# A nanobody against the UPF0102 protein EYQ05_04535

Target, UPF0102 protein EYQ05_04535 from Pseudomonadota: MDKRLCNSRYKRRPPGSHHWSEDIAAEFLQRQGLVLLVTNYRNRTGEIDLIMSDDQTLVFVEVKQRRDSQFGRPEESVDIAKQAKLRRTAASYLQRNDRLQSWTCRFDVVAITGSPHAPVCRWIQNAFH

Starting nanobody (VHH): QVQLAESGGGLVQAGGSLRLSCAASGRNFRAPYMGWFRQAPGKERDFVAGIYWDNGRTYYADSVKGRFTITRDNYKNTLYLQMDSLKPEDTAVYYCKGFIRDLSLSRLYNVWGQGTLVTVSS

This is the structural model for those sequences.
């Protein structure tokens, strides 16, 4: 048990709420050189799948999994209601982290298709504002 | 505040090896992440390898996986990149990057070194 206390992937994840696609997306972005700050951020305003840094830019990431997208039609958009919720949750994160308030921000999407053994990642930077 | 200094670059023949070092200097800080990037002339800066302090996890660009090894000396706040089986396409200026937690000022920021040149001749 104490071997897993330092692993951020097990921290604060309710049963059945996390998905292998989030782990795949995090690893993919880390291999692009982004620094992972938080996985599965939750507060009263909502949830953000991944929070990363790209230099002095905070990158709030929505991970989307599409099973029916056999390499042809990935669903990459985030609807207007979800966008508003993500913006409110990101603002709350910034308010609770004074050390980051001078950073610029962006919202990215990582769309995952395929299986855990053969995932296909599409990274949409600045997916919405 | 925190400064990063790379060393160990130079000229090496294809198939050879080099070891790069990046020393982080400063007071009252932590570096939860450090990594290596490289930039060939006229190209964008590309990720090479990164290591997280808290869990020791390492990440590599596909182009260097199996040939390069990133390590970190906890006592010296020094990052290393062992580069084996070097190829001419590995020729670049190599930059160290650190994600810094300044404990005195309670700040988080990324910092870059000034770079060290690696030239791999055929």
């Amino acid at each position: 048990m104490d071997k897993r206390l330092c692993n951020s992937r097990y921290k604060r994840r309710p049963p059945g709420s996390h998905h292998w696609s989030e782990d795949i997306a995090a690893e993919f972005l880390q291999r692009q050189g982004l620094v992972l700050l938080v996985t599965n951020y939750r507060n009263r305003t909502g949830e953000i799948d991944l929070i990363m840094s790209d230099d002095q830019t905070l990158v709030f990431v929505e991970v989307k999994q599409r099973r029916d997208s056999q390499f042809g039609r990935p669903e990459e958009s985030v609807d207007i209601a979800k966008q508003a919720k993500l913006r409110r949750t990101a603002a709350s994160y910034l308010q609770r982290n004074d050390r980051l308030q001078s950073w610029t921000c962006r919202f990215d999407v990582v769309a995952i298709t395929g299986s855990p053994h053969a995932p296909v990642c599409r990274w949409i930077q600045n997916a919405f504002h | 505040q925190v400064q990063l200094a790379e060393s160990g670059g130079g000229l090496v023949q294809a198939g050879g090896s080099l070891r790069l070092s990046c020393a982080a200097s400063g007071r009252n800080f932590r570096a939860p992440y450090m990594g290596w990037f490289r930039q060939a002339p006229g190209k964008e800066r590309d990720f090479v390898a990164g290591i997280y302090w808290d869990n020791g996890r390492t990440y590599y660009a596909d182009s260097v996986k199996g040939r390069f090894t990133i390590t970190r000396d906890n006592y010296k706040n020094t990052l290393y990149l062992q580069m084996d089986s070097l190829k001419p396409e590995d020729t670049a200026v190599y930059y160290c990057k650190g994600f810094i937690r300044d404990l005195s000022l309670s700040r988080l920021y990324n910092v870059w070194g000034q770079g060290t040149l690696v030239t791999v001749s055929s």

The site runs from a target helix carrying Glu27, Gln30 and Arg31, across a strand with Val35, Leu36 and Leu37, to loops around Asp55 and from Asp98 to Trp103. The nanobody's CDR2 meets the helix, CDR1 rests on the strand, and CDR3 reaches over the strand to the loops, with framework residues alongside. Numbering is sequential along each chain, with no antibody scheme applied.

All structures and binding effects here are model predictions, and experiments could show something different.

## The CDR3 loop

Design 1 makes the change Arg107Leu, and the computed result is much weaker binding than the starting nanobody, the first running best. The binder's Arg107 only grazes target Arg99, yet with leucine the complex has no reliable arrangement. So small a contact does not explain so large an effect.

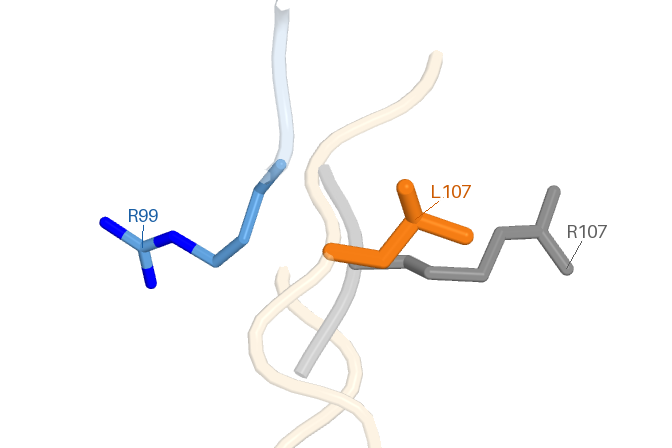
Arg107Leu near target Arg99, overlaid on the earlier pose, with the old side chain gray, the new one orange and target residues blue. In every panel, a dashed line is a polar contact in that particular model; the text follows the consensus of the predictions, so the two can differ.

Design 2, the Leu108Pro variant of the running best, is predicted to be by far the weaker binder. The binder's Leu108 lies against target Arg99 and Leu100, while the proline variant cannot be placed with confidence. Proline shortens the nonpolar side chain, restricts the backbone and removes its amide hydrogen, any of which could unsettle this part of CDR3.

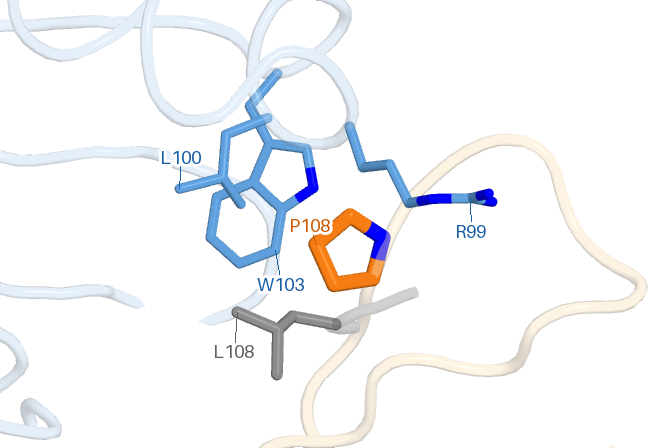
Leu108Pro with target Arg99, Leu100 and Trp103.

Design 3, Lys97Leu, falls among the changes predicted to reduce affinity sharply. The binder's Lys97, at the base of CDR3, brushes target Gly33, Val35 and Asp55, and with leucine no dependable binding geometry emerges. An amine may suit these backbone and acidic groups better than a hydrocarbon does, though the light contacts are thin evidence.

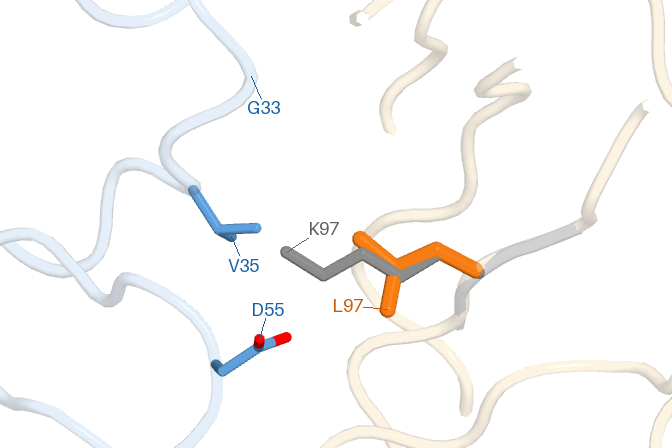
Lys97Leu, overlaid on the earlier pose, with target Gly33, Val35 and Asp55.

## CDR2 and CDR3, from Gln30 to Arg99

When Tyr52Pro + Arg101Lys + Tyr109Ser is modeled as design 4, the complex is strongly destabilized and its arrangement becomes uncertain. The binder's Tyr52 lies against target Gln30 and Leu36, hydrogen bonding to the former and to the backbone of the latter, a role proline is unlikely to fill. In CDR3, lysine keeps a positive charge near target Arg99, and serine replaces a ring that skims target Gln56 and Trp103. Tyr52Pro is a plausible cause, but it is not tested alone.

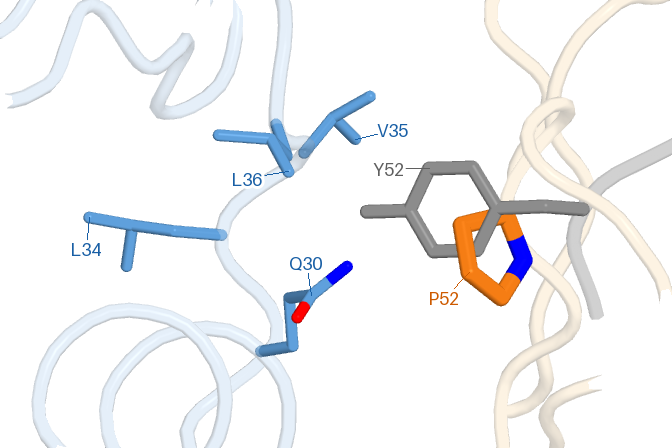
Tyr52Pro, overlaid on the earlier pose, with target Gln30, Leu34, Val35 and Leu36.

Design 5, Arg57His + Tyr59Asp + Arg107Gly + Tyr109Gln, is predicted to bind far more loosely than the running best, and it finds no convincing placement. The binder's Tyr59 covers target Glu27 and Gln30, so aspartate would both remove a ring and bring a negative charge toward a glutamate. Binder Arg57 has no persistent contact here, and Arg107 and Tyr109 have only light ones. That makes position 59 a suspect, although the effects cannot be separated.

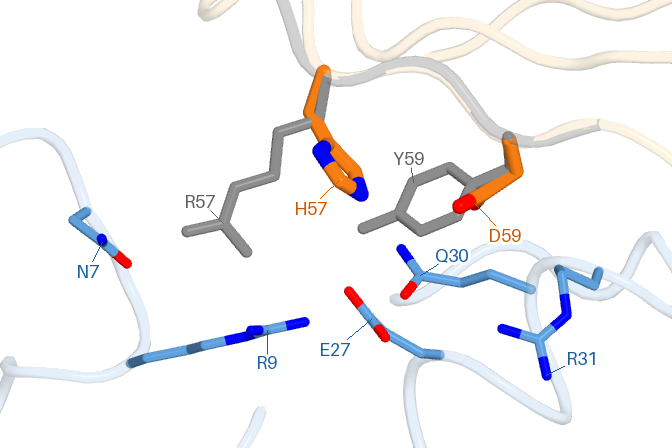
Tyr59Asp and Arg57His, overlaid on the earlier pose, with target Glu27, Gln30 and Arg31 among the residues drawn.

With Arg101Asp, design 6, the target is expected to be held much more tightly. The binder's Arg101 sits close to target Arg99, positive beside positive, whereas Asp101 forms a salt bridge with it. Turning repulsion into attraction is the likely reason for the gain, which comes even though binder Tyr52 stops packing against target Leu36. This design becomes the running best.

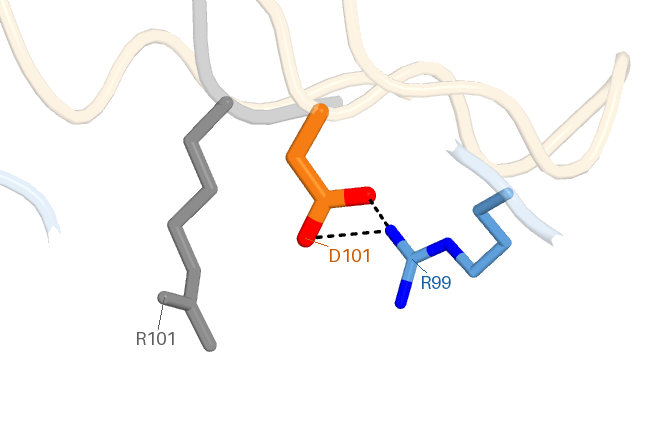
Arg101Asp with target Arg99.

Design 7 combines Tyr59Ser + Ser106Asn + Arg107Thr + Leu108Met, and its computed binding is far weaker, with no trustworthy pose. In the running best, binder Tyr59 hydrogen bonds to target Gln30 as well as covering it and Glu27. Binder Leu108 nestles against target Arg99 and Leu100, while its backbone hydrogen bonds to the Arg99 backbone and to Trp103. Serine lacks the tyrosine's reach, and flexible methionine may fit less snugly than leucine. Binder residues 106 and 107 sit at the edge of the interface, and no single change can be blamed.

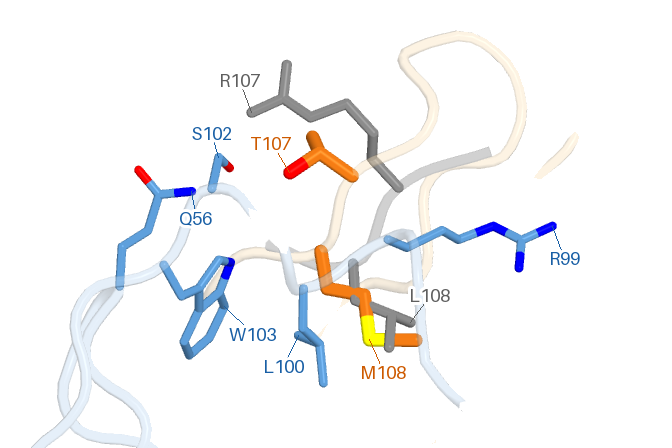
Leu108Met and Arg107Thr with target Gln56, Arg99, Leu100, Ser102 and Trp103.

## The patch around Val35 and Trp103, and its neighbors

Design 8, the Phe99His + Ser106Thr + Tyr109Arg variant, is predicted to bind much more weakly than the running best. The binder's Phe99 covers a nonpolar patch of target Val35, Leu37 and Trp103. Histidine keeps the Val35 contact and hydrogen bonds to target Ser53, but leaves Leu37 and Trp103. Binder Thr106 and Arg109 remain marginal.

The nanobody also shifts: its Phe37 and Lys97 lose their hold on target Gly33, and its Leu108 stops packing against target Arg99. The new hydrogen bond seems poor compensation for the lost nonpolar contact, though all three changes may contribute.

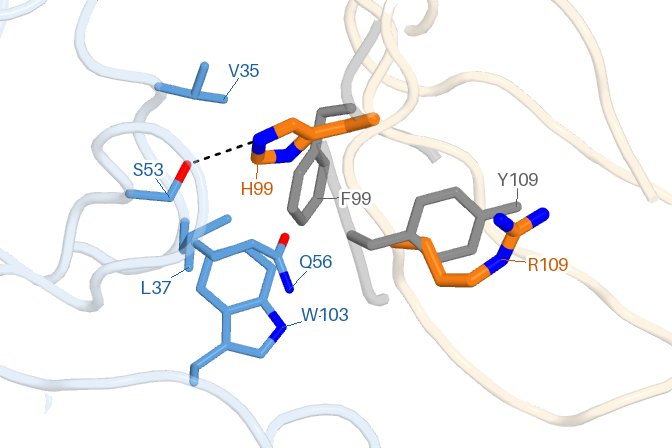
Phe99His and Tyr109Arg with target Val35, Leu37, Ser53, Gln56 and Trp103.

Design 9, Tyr59Thr, is classed by prediction as strongly affinity-reducing. Threonine only grazes target Glu27, Gln30 and Arg31, giving up the tyrosine's close fit and its hydrogen bond to Gln30. Binder Arg57 picks up a hydrogen bond to Gln30, evidently without making up the loss. This isolated change suggests that the helix needs a long, broad side chain at binder position 59, consistent with the aspartate and serine variants.

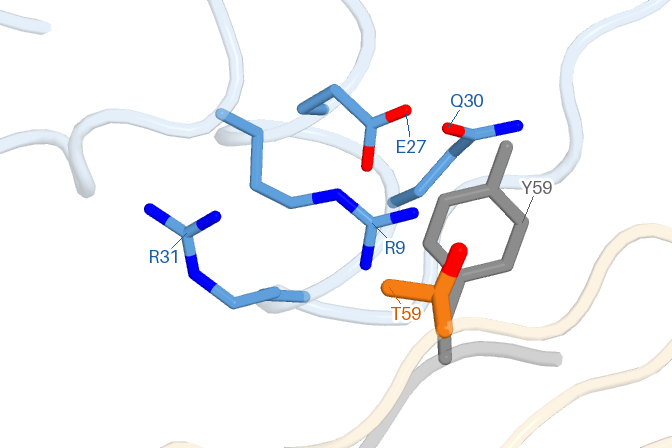
Tyr59Thr with target Arg9, Glu27, Gln30 and Arg31.

Modeling Tyr33Phe + Tyr52Leu + Phe99Tyr, design 10, leaves the complex greatly destabilized and without a settled geometry. The binder's Tyr33 and Tyr52 both rest on target Val35. Phenylalanine at 33 keeps the ring, but leucine at 52 cannot make the side-chain hydrogen bonds available to tyrosine near target Gln30 and Leu36. Tyrosine at binder position 99 also brings a hydroxyl to the nonpolar patch. Either of the last two changes could be costly, and the first is not cleared.

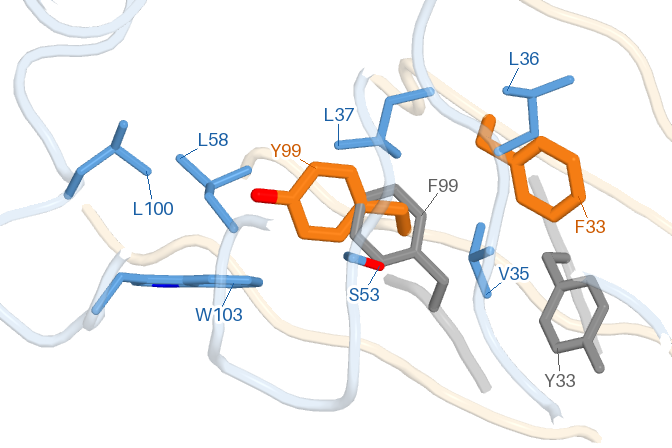
Phe99Tyr and Tyr33Phe with target Val35, Leu37, Ser53 and Trp103 among the residues drawn.

Design 11, Phe99Leu + Arg107Leu + Tyr109Leu, is predicted to bind more tightly than the running best, and replaces it. The binder's Leu99 keeps contact with target Trp103 but not with Val35 or Leu37, while Leu107 and Leu109 only brush target Arg99 and Gln56, respectively. Nearby, binder Leu108 trades packing against target Arg99 for Trp103, and binder Asn110 gains a hydrogen bond to target Gln56. The contacts of binder Phe37 and Lys97 with target Gly33 are lost.

The gain may come from CDR3 settling differently, and it belongs to the three changes together. Arg107Leu, so damaging alone in design 1, is accommodated here alongside Asp101 and the other leucines, so its effect appears to depend on its surroundings.

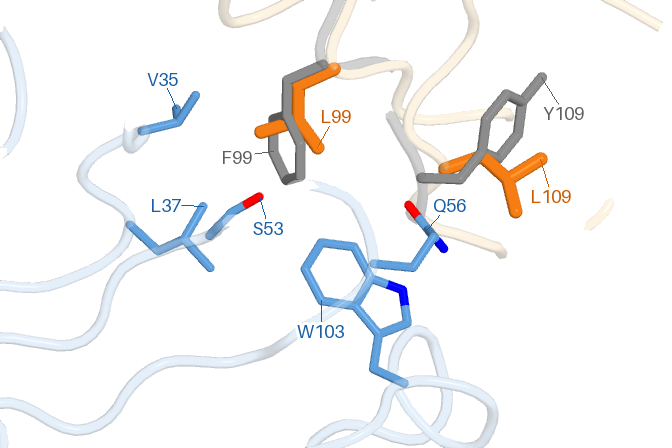
Phe99Leu and Tyr109Leu with target Val35, Leu37, Ser53, Gln56 and Trp103.

Should Asp101Val be adopted, as in design 12, the target is predicted to be held more weakly. Valine makes only glancing contact with target Arg99, and the salt bridge disappears. Together with design 6, this suggests that the negative charge has value of its own, beyond removing the original repulsion. Asp101 stays.

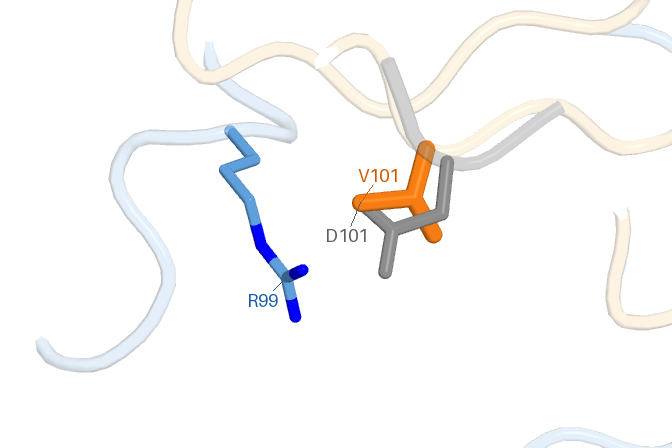
Asp101Val with target Arg99.

For design 13, Tyr52Trp + Leu99Ser + Leu108Ile, the computed result is much weaker binding and no reliable placement. Tryptophan is bulkier than the binder's Tyr52 and lacks its hydroxyl, so it may fit poorly between target Gln30 and the strand. Serine removes nonpolar bulk beside target Trp103. Isoleucine branches next to the backbone that binder Leu108 uses to hydrogen bond with target Arg99 and Trp103. Three interface positions are disturbed at once, and their shares are unknown.

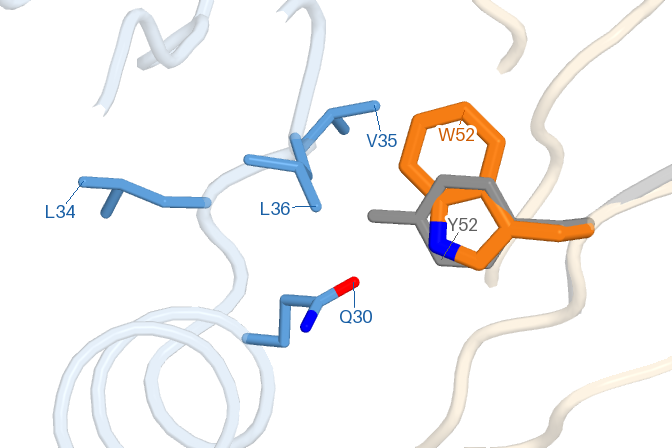
Tyr52Trp, overlaid on the earlier pose, with target Gln30, Leu34, Val35 and Leu36.

## The rim and the contacts it surrounds

Design 14 is the Ala31Ile + Arg57Lys + Thr58Ala + Ser106Asn variant, and it is predicted to be the stronger binder, becoming the running best. Binder positions 31 in CDR1 and 58 in CDR2 have no lasting target contact before or after. Binder Arg57 has by now formed a salt bridge with target Glu27, which lysine gives up, and Asn106 lightly touches target Asp98 as well as Arg99. These contacts do not account for the gain; an indirect effect on loop shape is possible.

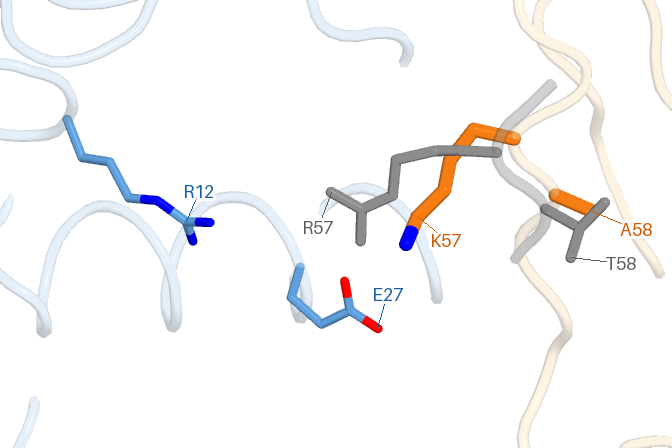
Arg57Lys and Thr58Ala with target Arg12 and Glu27.

Design 15, Pro32Lys + Leu99Phe + Leu107Arg + Leu109Ile, is predicted to be about affinity-neutral, so the running best stands. The binder's Phe99 regains target Val35 and Leu37, and Asn106 moves against target Arg99. Meanwhile binder Arg107 keeps the Arg99 contact that Leu107 now makes but loses target Gln101, and binder Leu108 no longer packs against target Trp103. Position 32 stays off the target, and 109 still skims Gln56. Gains and losses may cancel, with either leucine or phenylalanine workable at binder position 99.

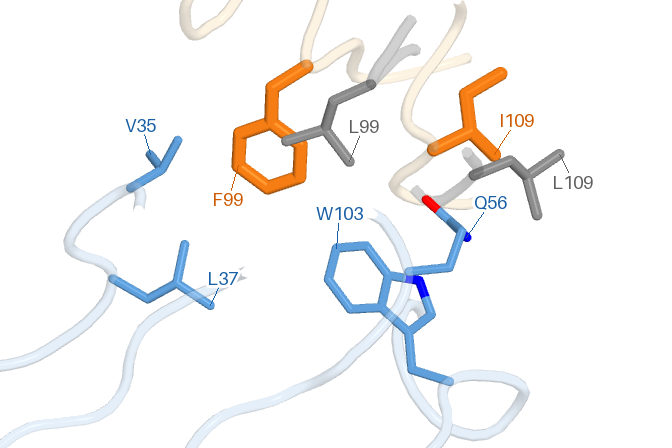
Leu99Phe and Leu109Ile with target Val35, Leu37, Gln56 and Trp103.

When Tyr33Asp + Leu107Gln + Leu109Asp is modeled as design 16, the complex is heavily destabilized and its geometry is in doubt. Aspartate at binder position 33 replaces a ring on target Val35 with a charge, a poor partner for a hydrocarbon. Glutamine replaces the leucine lying along target Arg99 and Gln101, and another aspartate arrives near target Gln56. Lost nonpolar contact is a reasonable explanation, without singling out one position.

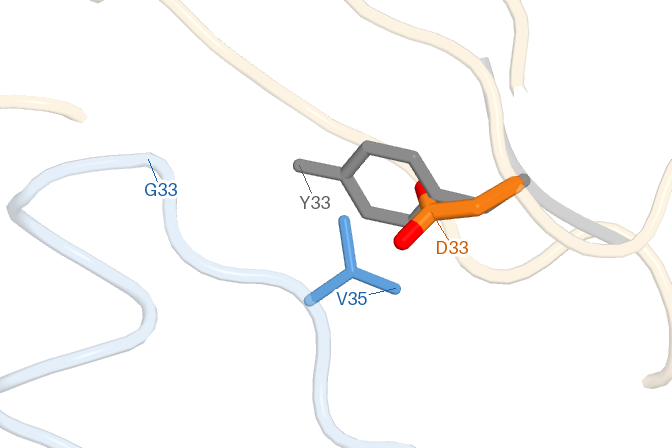
Tyr33Asp, overlaid on the earlier pose, with target Gly33 and Val35.

Design 17, Leu99Glu, is expected to be far looser than the running best. The binder's Leu99 sits against target Trp103, while the glutamate variant yields no credible pose. Burying a carboxylate at this nonpolar patch would likely cost its interactions with water and return little. That reading also fits the histidine, tyrosine and serine variants, although those carry other changes.

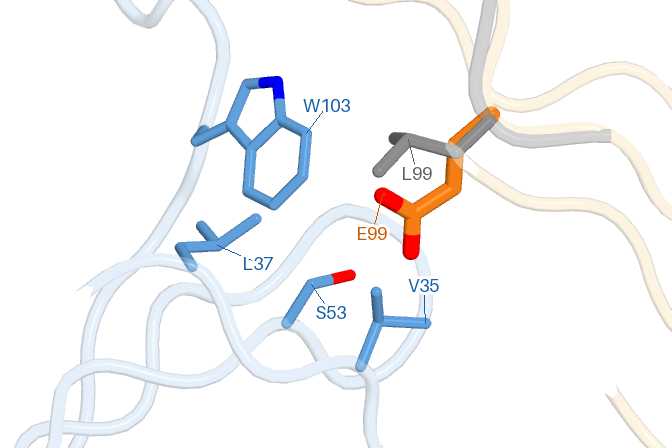
Leu99Glu, overlaid on the earlier pose, with target Val35, Leu37, Ser53 and Trp103.

## The resulting complex

The best design overall is design 14: QVQLAESGGGLVQAGGSLRLSCAASGRNFRIPYMGWFRQAPGKERDFVAGIYWDNGKAYYADSVKGRFTITRDNYKNTLYLQMDSLKPEDTAVYYCKGLIDDLSLNLLLNVWGQGTLVTVSS

It carries Ala31Ile + Arg57Lys + Thr58Ala + Phe99Leu + Arg101Asp + Ser106Asn + Arg107Leu + Tyr109Leu. It is predicted to bind much more tightly than the start, with a confidently modeled interface. The framework takes part too: binder Phe47 lies across target Arg31, Gln32 and Gly33, and binder Asp62 forms a salt bridge with target Arg31.

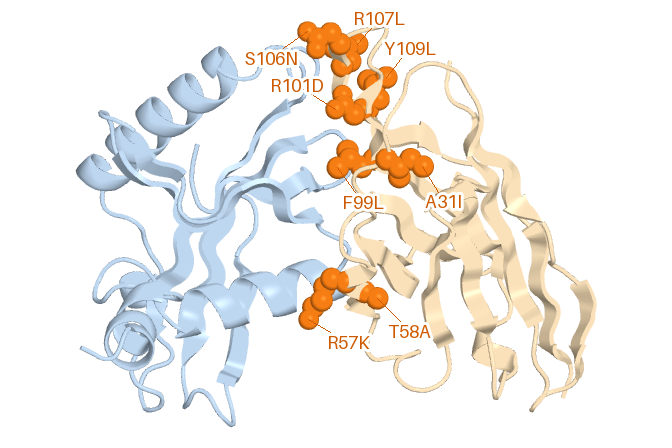
The whole final complex, with the target pale blue, the binder pale orange and side chains that differ from the start as orange spheres.

## What this target wants from a binder

The predictions favor an acidic side chain at binder position 101, facing target Arg99, over a positive or nonpolar one. They favor a hydrophobic residue at binder position 99, leucine or phenylalanine, against target Trp103, and tyrosine at 59 to cover target Glu27 and hydrogen bond to Gln30. Binder Leu108 is worth keeping for its packing and backbone hydrogen bonds, as is Lys97 at the base of CDR3.

Binder Tyr52 and Tyr33 also appear to carry the interface at target Gln30, Val35 and Leu36, though they are only changed in combinations. Binder Asn110 hydrogen bonds to target Asp55 and Gln56 and is never varied.

The predictions argue against polar or charged residues at binder position 99, short side chains at 59, and proline at 108. Rim positions such as 57, 106, 107 and 109 allow more variation, but changes there are best judged together with the rest of the loop, since the same substitution can appear in both a weaker and a stronger predicted binder.